# Substitutions in a minibinder against a Bacillota toxin

The binder covers a surface of a Bacillota toxin where a short helix presents hydrophobic side chains, flanked by a mostly polar loop and a run of acidic residues. A 91-residue minibinder, it meets this surface with its first two helices and the loop between them. All structures and binding outcomes described here are computer predictions, not measurements.

Target sequence: MEELKMFLEKGDFNIDTDFILIRKNKKDDMEHSTPYTLLDLDYDIEDVVDRLKELTVEEYSETKIDKDDLDPPLLFVFGKNINRKLIYIKLKIKGDQKRHVLCVSFHYAKDKMKFPYA

Starting binder sequence: SREATLARLVFKLAFNLGGRPPRKSDILAGVEFLGDYIDESSSVGRKLQRILNLIREEAEKDFASDEEQLEGFRRVAVKVEKIKKEILKEL

Predicted starting complex, target first:
């Protein structure tokens, strides 16, 4: 948590090089896909980064194994209420020397989420 | 309905063209996403795709200046408003 905020708030943070957002379409579940969510919220990539800077420990939900990319193996899941709707956020920090935040999901939650530290 | 939801999202994507458009990558991602759901067997669907095509073509252009870019998007916004009015009469 602290590592993420320090990285996003560093003075030389550059969205174009330091942040990647996966915009995967969910054909069977359009309303819980990242592209749908961003359009519905009227969000651009800068809005996404701003919301990630606002994440708290209380919004942490769970840690999952990334089956598609084991380097690093762990994905961190958060839930954030935006406009009274719960947003499912899933991300990791990648790289050793040239690091970036990879945001795999930023979409309306499909199911209820648990918050162990709320 | 799904078609009414898609129309609302297309109109949201188009709304920013008349002011300060978002990054080209955000525009094109929105166009690609919505295009996957549009059903051109209906009149509304065909008109929604027309709007997406206008937005995509403008977003893909290289502009000589910021002024040309703003004017190009403003012309697209005018065309889109006419099509939007036609769609709203059908919904």

Each trial is compared with the current lead, which is initially the starting design.

## Trial 1: L34R

Binder L34, in helix 2, rests against target L39 and is replaced by arginine. Computed binding drops sharply, and leucine stays. The variant cannot be placed reliably on the target, so its contacts are unknown. A long, charged side chain is probably a poor partner for the nonpolar L39.

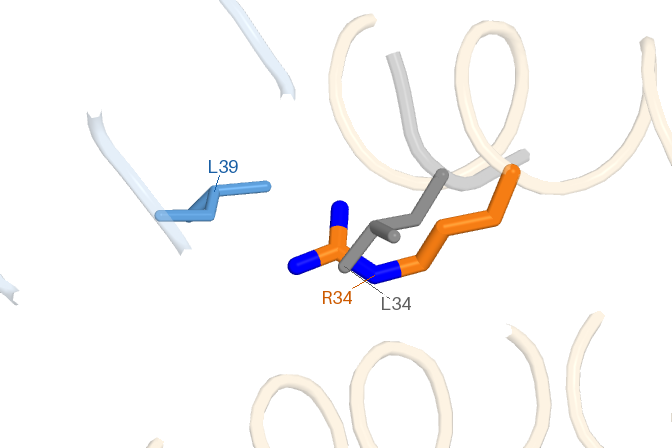
L34R is shown beside target L39, with the old side chain in gray, the new one in orange and the target residue in blue. Dashes in these pictures mark polar contacts in a single prediction; only those that persist from model to model count as bonds in the text.

## Trial 2: F33I

Isoleucine replaces binder F33, whose ring extends from helix 2 to touch target N25, M30, P35, Y36 and L39. The calculation strongly disfavors the substitution, and it is dropped. No dependable bound structure emerges. The smaller, β-branched side chain presumably cannot fill the space that the flat ring occupies among these residues.

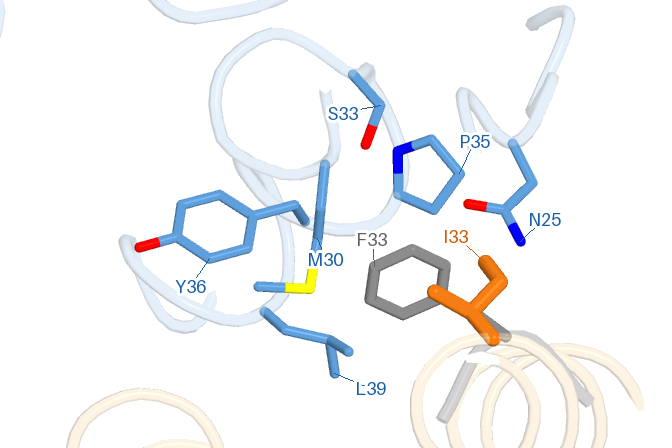
F33I is shown with target N25, M30, P35, Y36 and L39.

## Trial 3: Y37N

Binder Y37, in helix 2, lies against target N25 and M30 and hydrogen-bonds to N25 and the backbone of K26. With asparagine in its place, predicted affinity is much higher, and Y37N becomes the current lead.

N37 keeps the bond to target N25 and the contact with M30 but no longer reaches K26. Elsewhere, binder L6 meets target M30, binder R20 gains salt bridges with target D44 and D47, and binder D36 loses its bond to N25. The compact amide may let the whole binder settle more favorably than the bulky ring does.

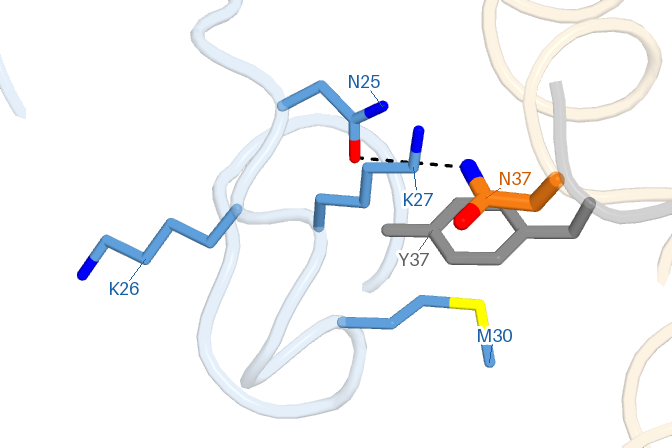
Y37N is shown with target N25, K26, K27 and M30.

## Trial 4: N37L

The new binder N37, which hydrogen-bonds to target N25 and touches M30, is changed to leucine. Computed binding goes down, so asparagine is retained. Leucine still touches M30 but cannot form the hydrogen bond. Binder R8 gains a bond to target Y36, while binder L6 and L9 lose contact with target M30 and D40, respectively. Taken with the tyrosine result, this suggests that the position suits a side chain that is both compact and polar.

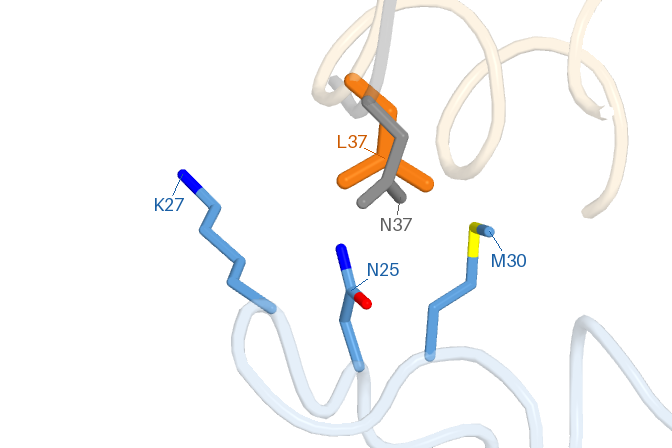
N37L is shown with target N25, K27 and M30.

## Trial 5: A29D

Aspartate replaces binder A29, a helix 2 residue that sits against target R23. Predicted affinity is lower, and the current lead stands. D29 keeps the contact and adds a salt bridge with that arginine, and binder R8 and R20 gain hydrogen bonds, so the contacts do not explain the loss. One possibility is that stripping water from a carboxylate close to binder D26 costs more than the new ion pair returns.

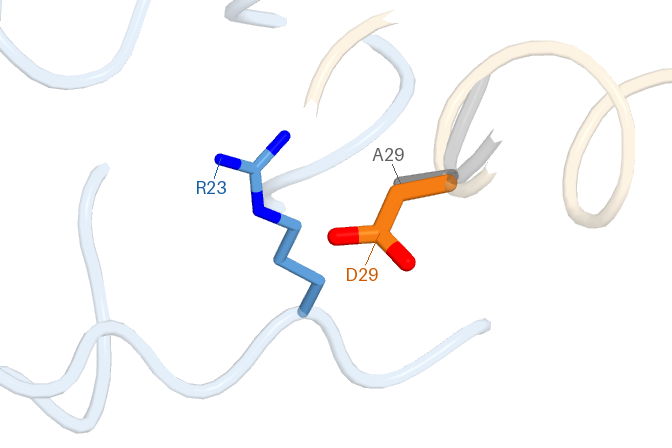
A29D is shown with target R23.

## Trial 6: F33L

Binder F33, nestled among target N25, M30, P35, Y36 and L39, is changed to leucine. The result is a large fall in computed binding, and phenylalanine stays. Leucine reaches M30, P35 and Y36 but loses N25 and L39, and binder D26 slips away from target I45. Since both leucine and isoleucine fare badly, hydrophobicity alone seems insufficient, and the breadth of the aromatic ring probably matters.

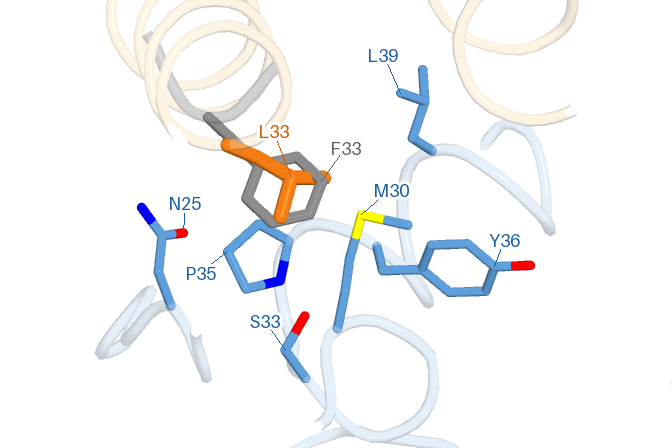
F33L is shown with target N25, M30, P35, Y36 and L39.

## Trial 7: P22R

Binder P22 lies in the loop between helices 1 and 2 and has no consistent contact with the target. Its substitution by arginine is favored by the calculation, making Y37N+P22R the current lead.

R22 forms a salt bridge with target D42. Binder R20 gains a hydrogen bond to the backbone of D42, binder N16 loses its bond to that residue, and binder R8 bonds to target Y36. The likely benefit is an added positive charge facing the target's acidic stretch, although removing proline may also relax the loop.

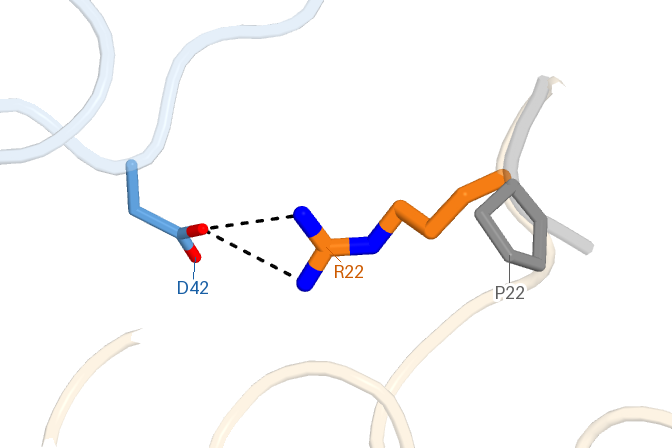
P22R is shown with target D42.

## Trial 8: D26R

Arginine replaces binder D26 in helix 2. The aspartate forms a salt bridge with target R23, accepts a hydrogen bond from the backbone of I45 and lies against both I45 and the similarly charged D44. Predicted affinity is far lower, and the substitution is discarded.

R26 pairs with target D44 and bonds to the backbone of Y43, but the links to target R23 and I45 disappear. Binder R20 loses D44, and binder L13 and A29 lose their packing. Relieving the apparent charge repulsion does not seem to compensate for disturbing this network.

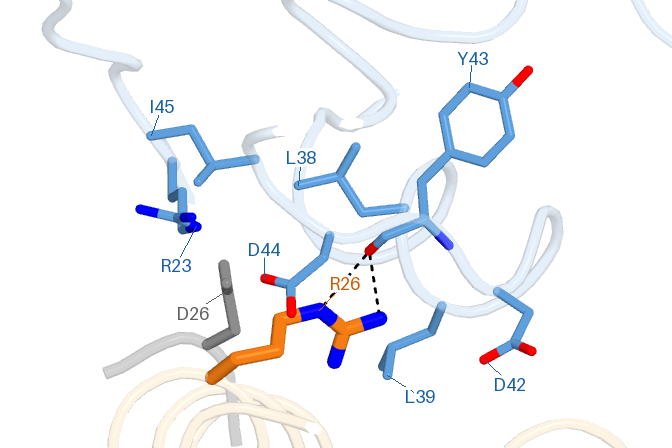
D26R is shown with target R23, Y43, D44 and I45.

## Trial 9: K24R

Binder K24, at the start of helix 2, makes no lasting contact with the target and is changed to arginine. Computed binding is essentially unchanged, so lysine remains. Arginine finds no partner either, as might be expected of a charge-preserving exchange outside the interface.

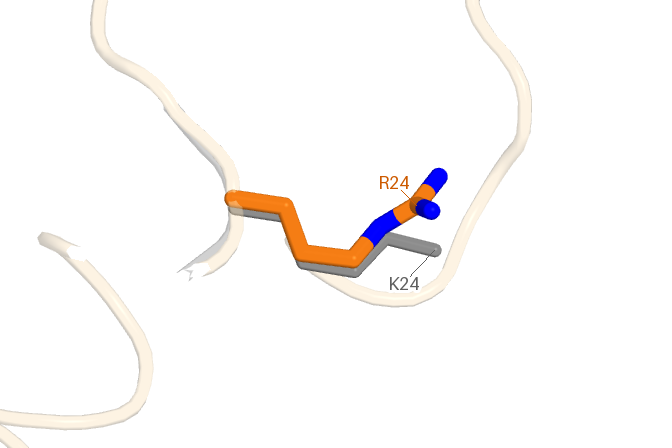
K24R is shown with no target residue near enough to be drawn.

## Trial 10: T5N

Asparagine replaces binder T5, which touches target Y36 from helix 1. The calculation has no clear preference, and the current lead is kept. N5 preserves that contact and adds hydrogen bonds to target E31 and Y36, while binder N16 regains its bond to target D42. These bonds may simply replace equally good ones to water.

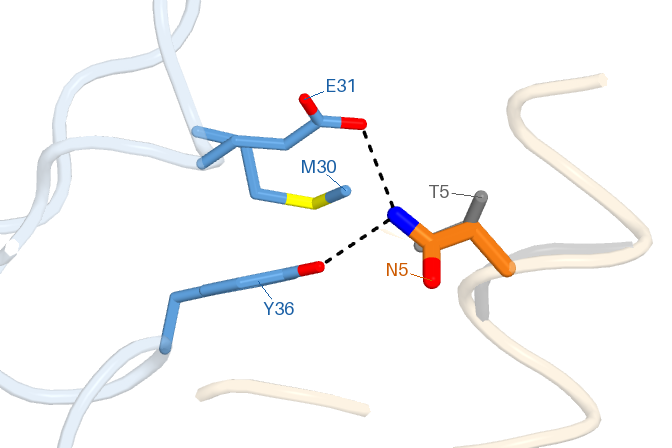
T5N is shown with target M30, E31 and Y36.

## Trial 11: K12Y

Binder K12, in helix 1, donates a hydrogen bond to the backbone of target D40. A tyrosine here leaves predicted affinity about level and is not adopted. The ring lies against target D40 and D42 without the hydrogen bond, which suggests an even trade between modest interactions.

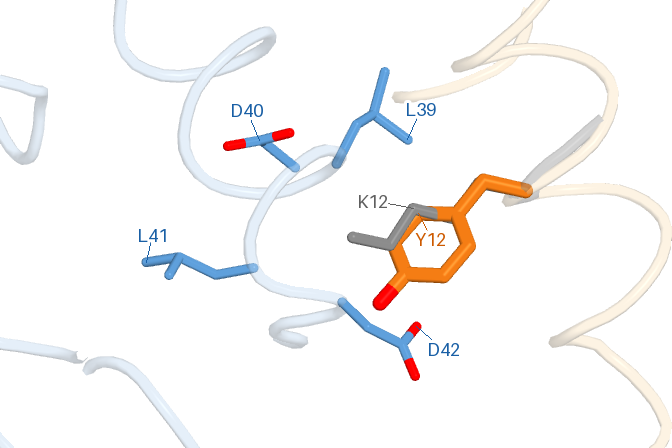
K12Y is shown with target L39, D40, L41 and D42.

## Trial 12: R8F

Phenylalanine replaces binder R8, a helix 1 residue that forms a salt bridge with target D40 and a hydrogen bond with Y36. Computed binding holds about steady, and arginine is kept. F8 has no persistent target contact, so both interactions vanish at little apparent cost. They may be too exposed to solvent to contribute much.

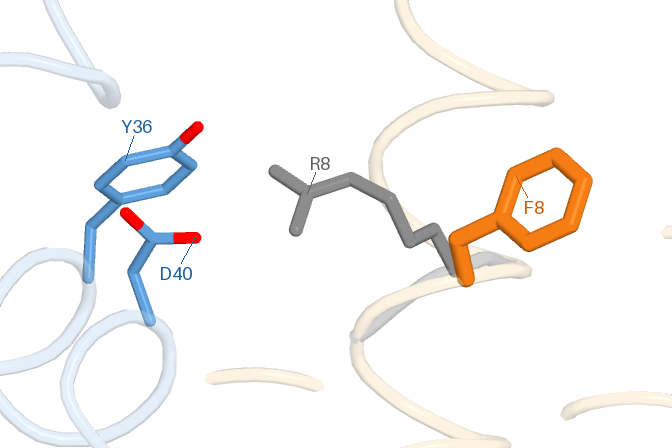
R8F is shown with target Y36 and D40.

## Trial 13: D26Y

Binder D26, which links target R23 to the backbone of I45 beside D44, is changed to tyrosine. This substitution is heavily disfavored by the calculation, and aspartate stays. Y26 hydrogen-bonds to target D42 and leans on Y43 and D44, giving up the links to R23 and I45. The binder's own R23 gains contacts with target D44 and I45, but binder L13, R20 and A29 suffer the same losses as with D26R. A large side chain here probably forces the binder to shift.

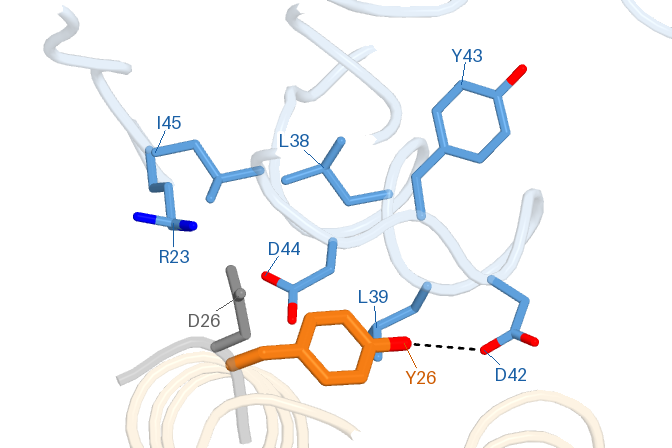
D26Y is shown with target R23, D42, Y43, D44 and I45.

## Trial 14: A29S

Serine replaces binder A29, the small residue against target R23. Predicted affinity scarcely moves, and alanine remains in the current lead. S29 makes the same contact. Alongside A29D, this suggests that the site accepts a small neutral side chain more readily than a larger, charged one.

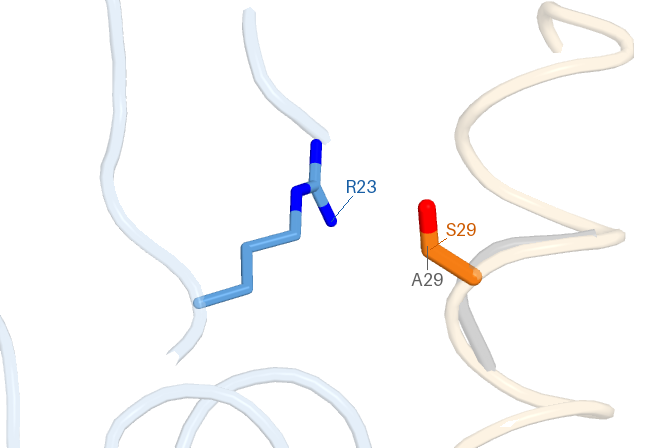
A29S is shown with target R23.

## Trial 15: D26V

Valine replaces binder D26, the residue in contact with target R23, D44 and I45. Computed binding goes down, and the current lead is unchanged. V26 touches only D44. Binder N16, R22 and R23 gain hydrogen bonds, while binder R20 loses its salt bridge with target D44. The penalty is smaller than with arginine or tyrosine, plausibly because valine gives up the aspartate's polar interactions without adding much bulk.

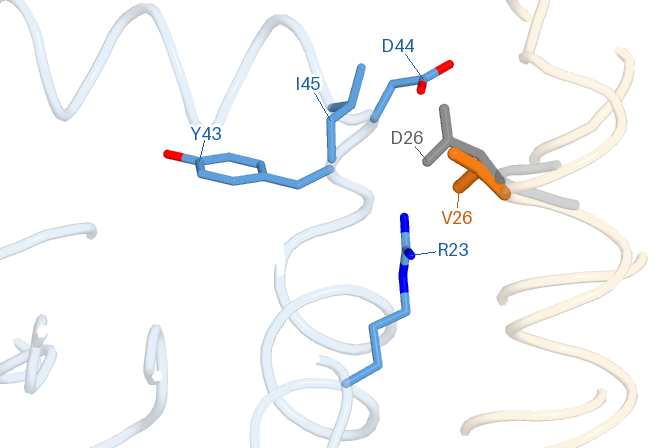
D26V is shown with target R23, Y43, D44 and I45.

## Trial 16: D36S

Binder D36, in helix 2, only grazes target N25 and K27 and is changed to serine. The calculation rates the two about equally, so aspartate is retained. S36 hydrogen-bonds to target N25 and makes a backbone hydrogen bond with K27. At this edge of the interface, competition from water probably leaves little net gain.

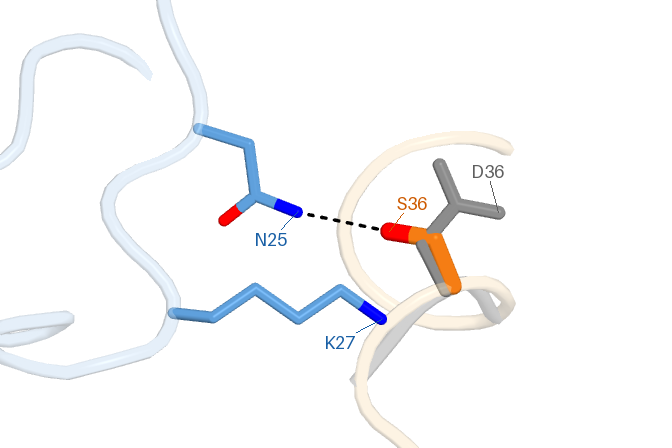
D36S is shown with target N25 and K27.

## The design carrying Y37N+P22R

The best design overall is Y37N+P22R. Its predicted affinity is much higher than that of the starting design, and its interface is modelled with confidence.

Final binder sequence: SREATLARLVFKLAFNLGGRPRRKSDILAGVEFLGDNIDESSSVGRKLQRILNLIREEAEKDFASDEEQLEGFRRVAVKVEKIKKEILKEL

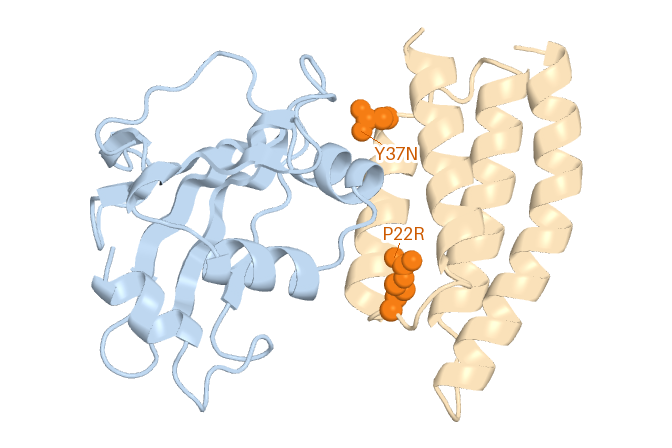
The whole final complex is shown with the target in pale blue, the binder in pale orange and the side chains of binder R22 and N37 as orange spheres.

## What the predictions favor against this target

The predictions favor a hydrophobic center on binder helix 2, with an aromatic F33 spanning target N25, M30, P35, Y36 and L39, and a nonpolar L34 against L39. Binder L9 and L13 also cover L39, although neither is varied here. Short polar side chains are preferred on either side of this center: aspartate at binder position 26 for target R23 and the I45 backbone, and asparagine at 37 for target N25. Position 29 suits a small neutral residue, either alanine or serine.

In the binder loop, the calculation favors arginine at 22, facing target D42, where it joins binder R20 and R23 in pairing with acidic target residues. Binder positions 5, 8, 12, 24 and 36 each tolerate the one substitution tried, and extra hydrogen bonds from 5 or 36 bring no clear gain in computed binding.

The predictions argue against smaller aliphatic residues at 33, arginine at 34, aspartate at 29, tyrosine or leucine at 37, and replacing D26, especially with a bulky residue. A new salt bridge is not enough in itself: it accompanies higher predicted affinity in the loop at 22, but lower predicted affinity at 26 and 29, where helix 2 already lies against the target.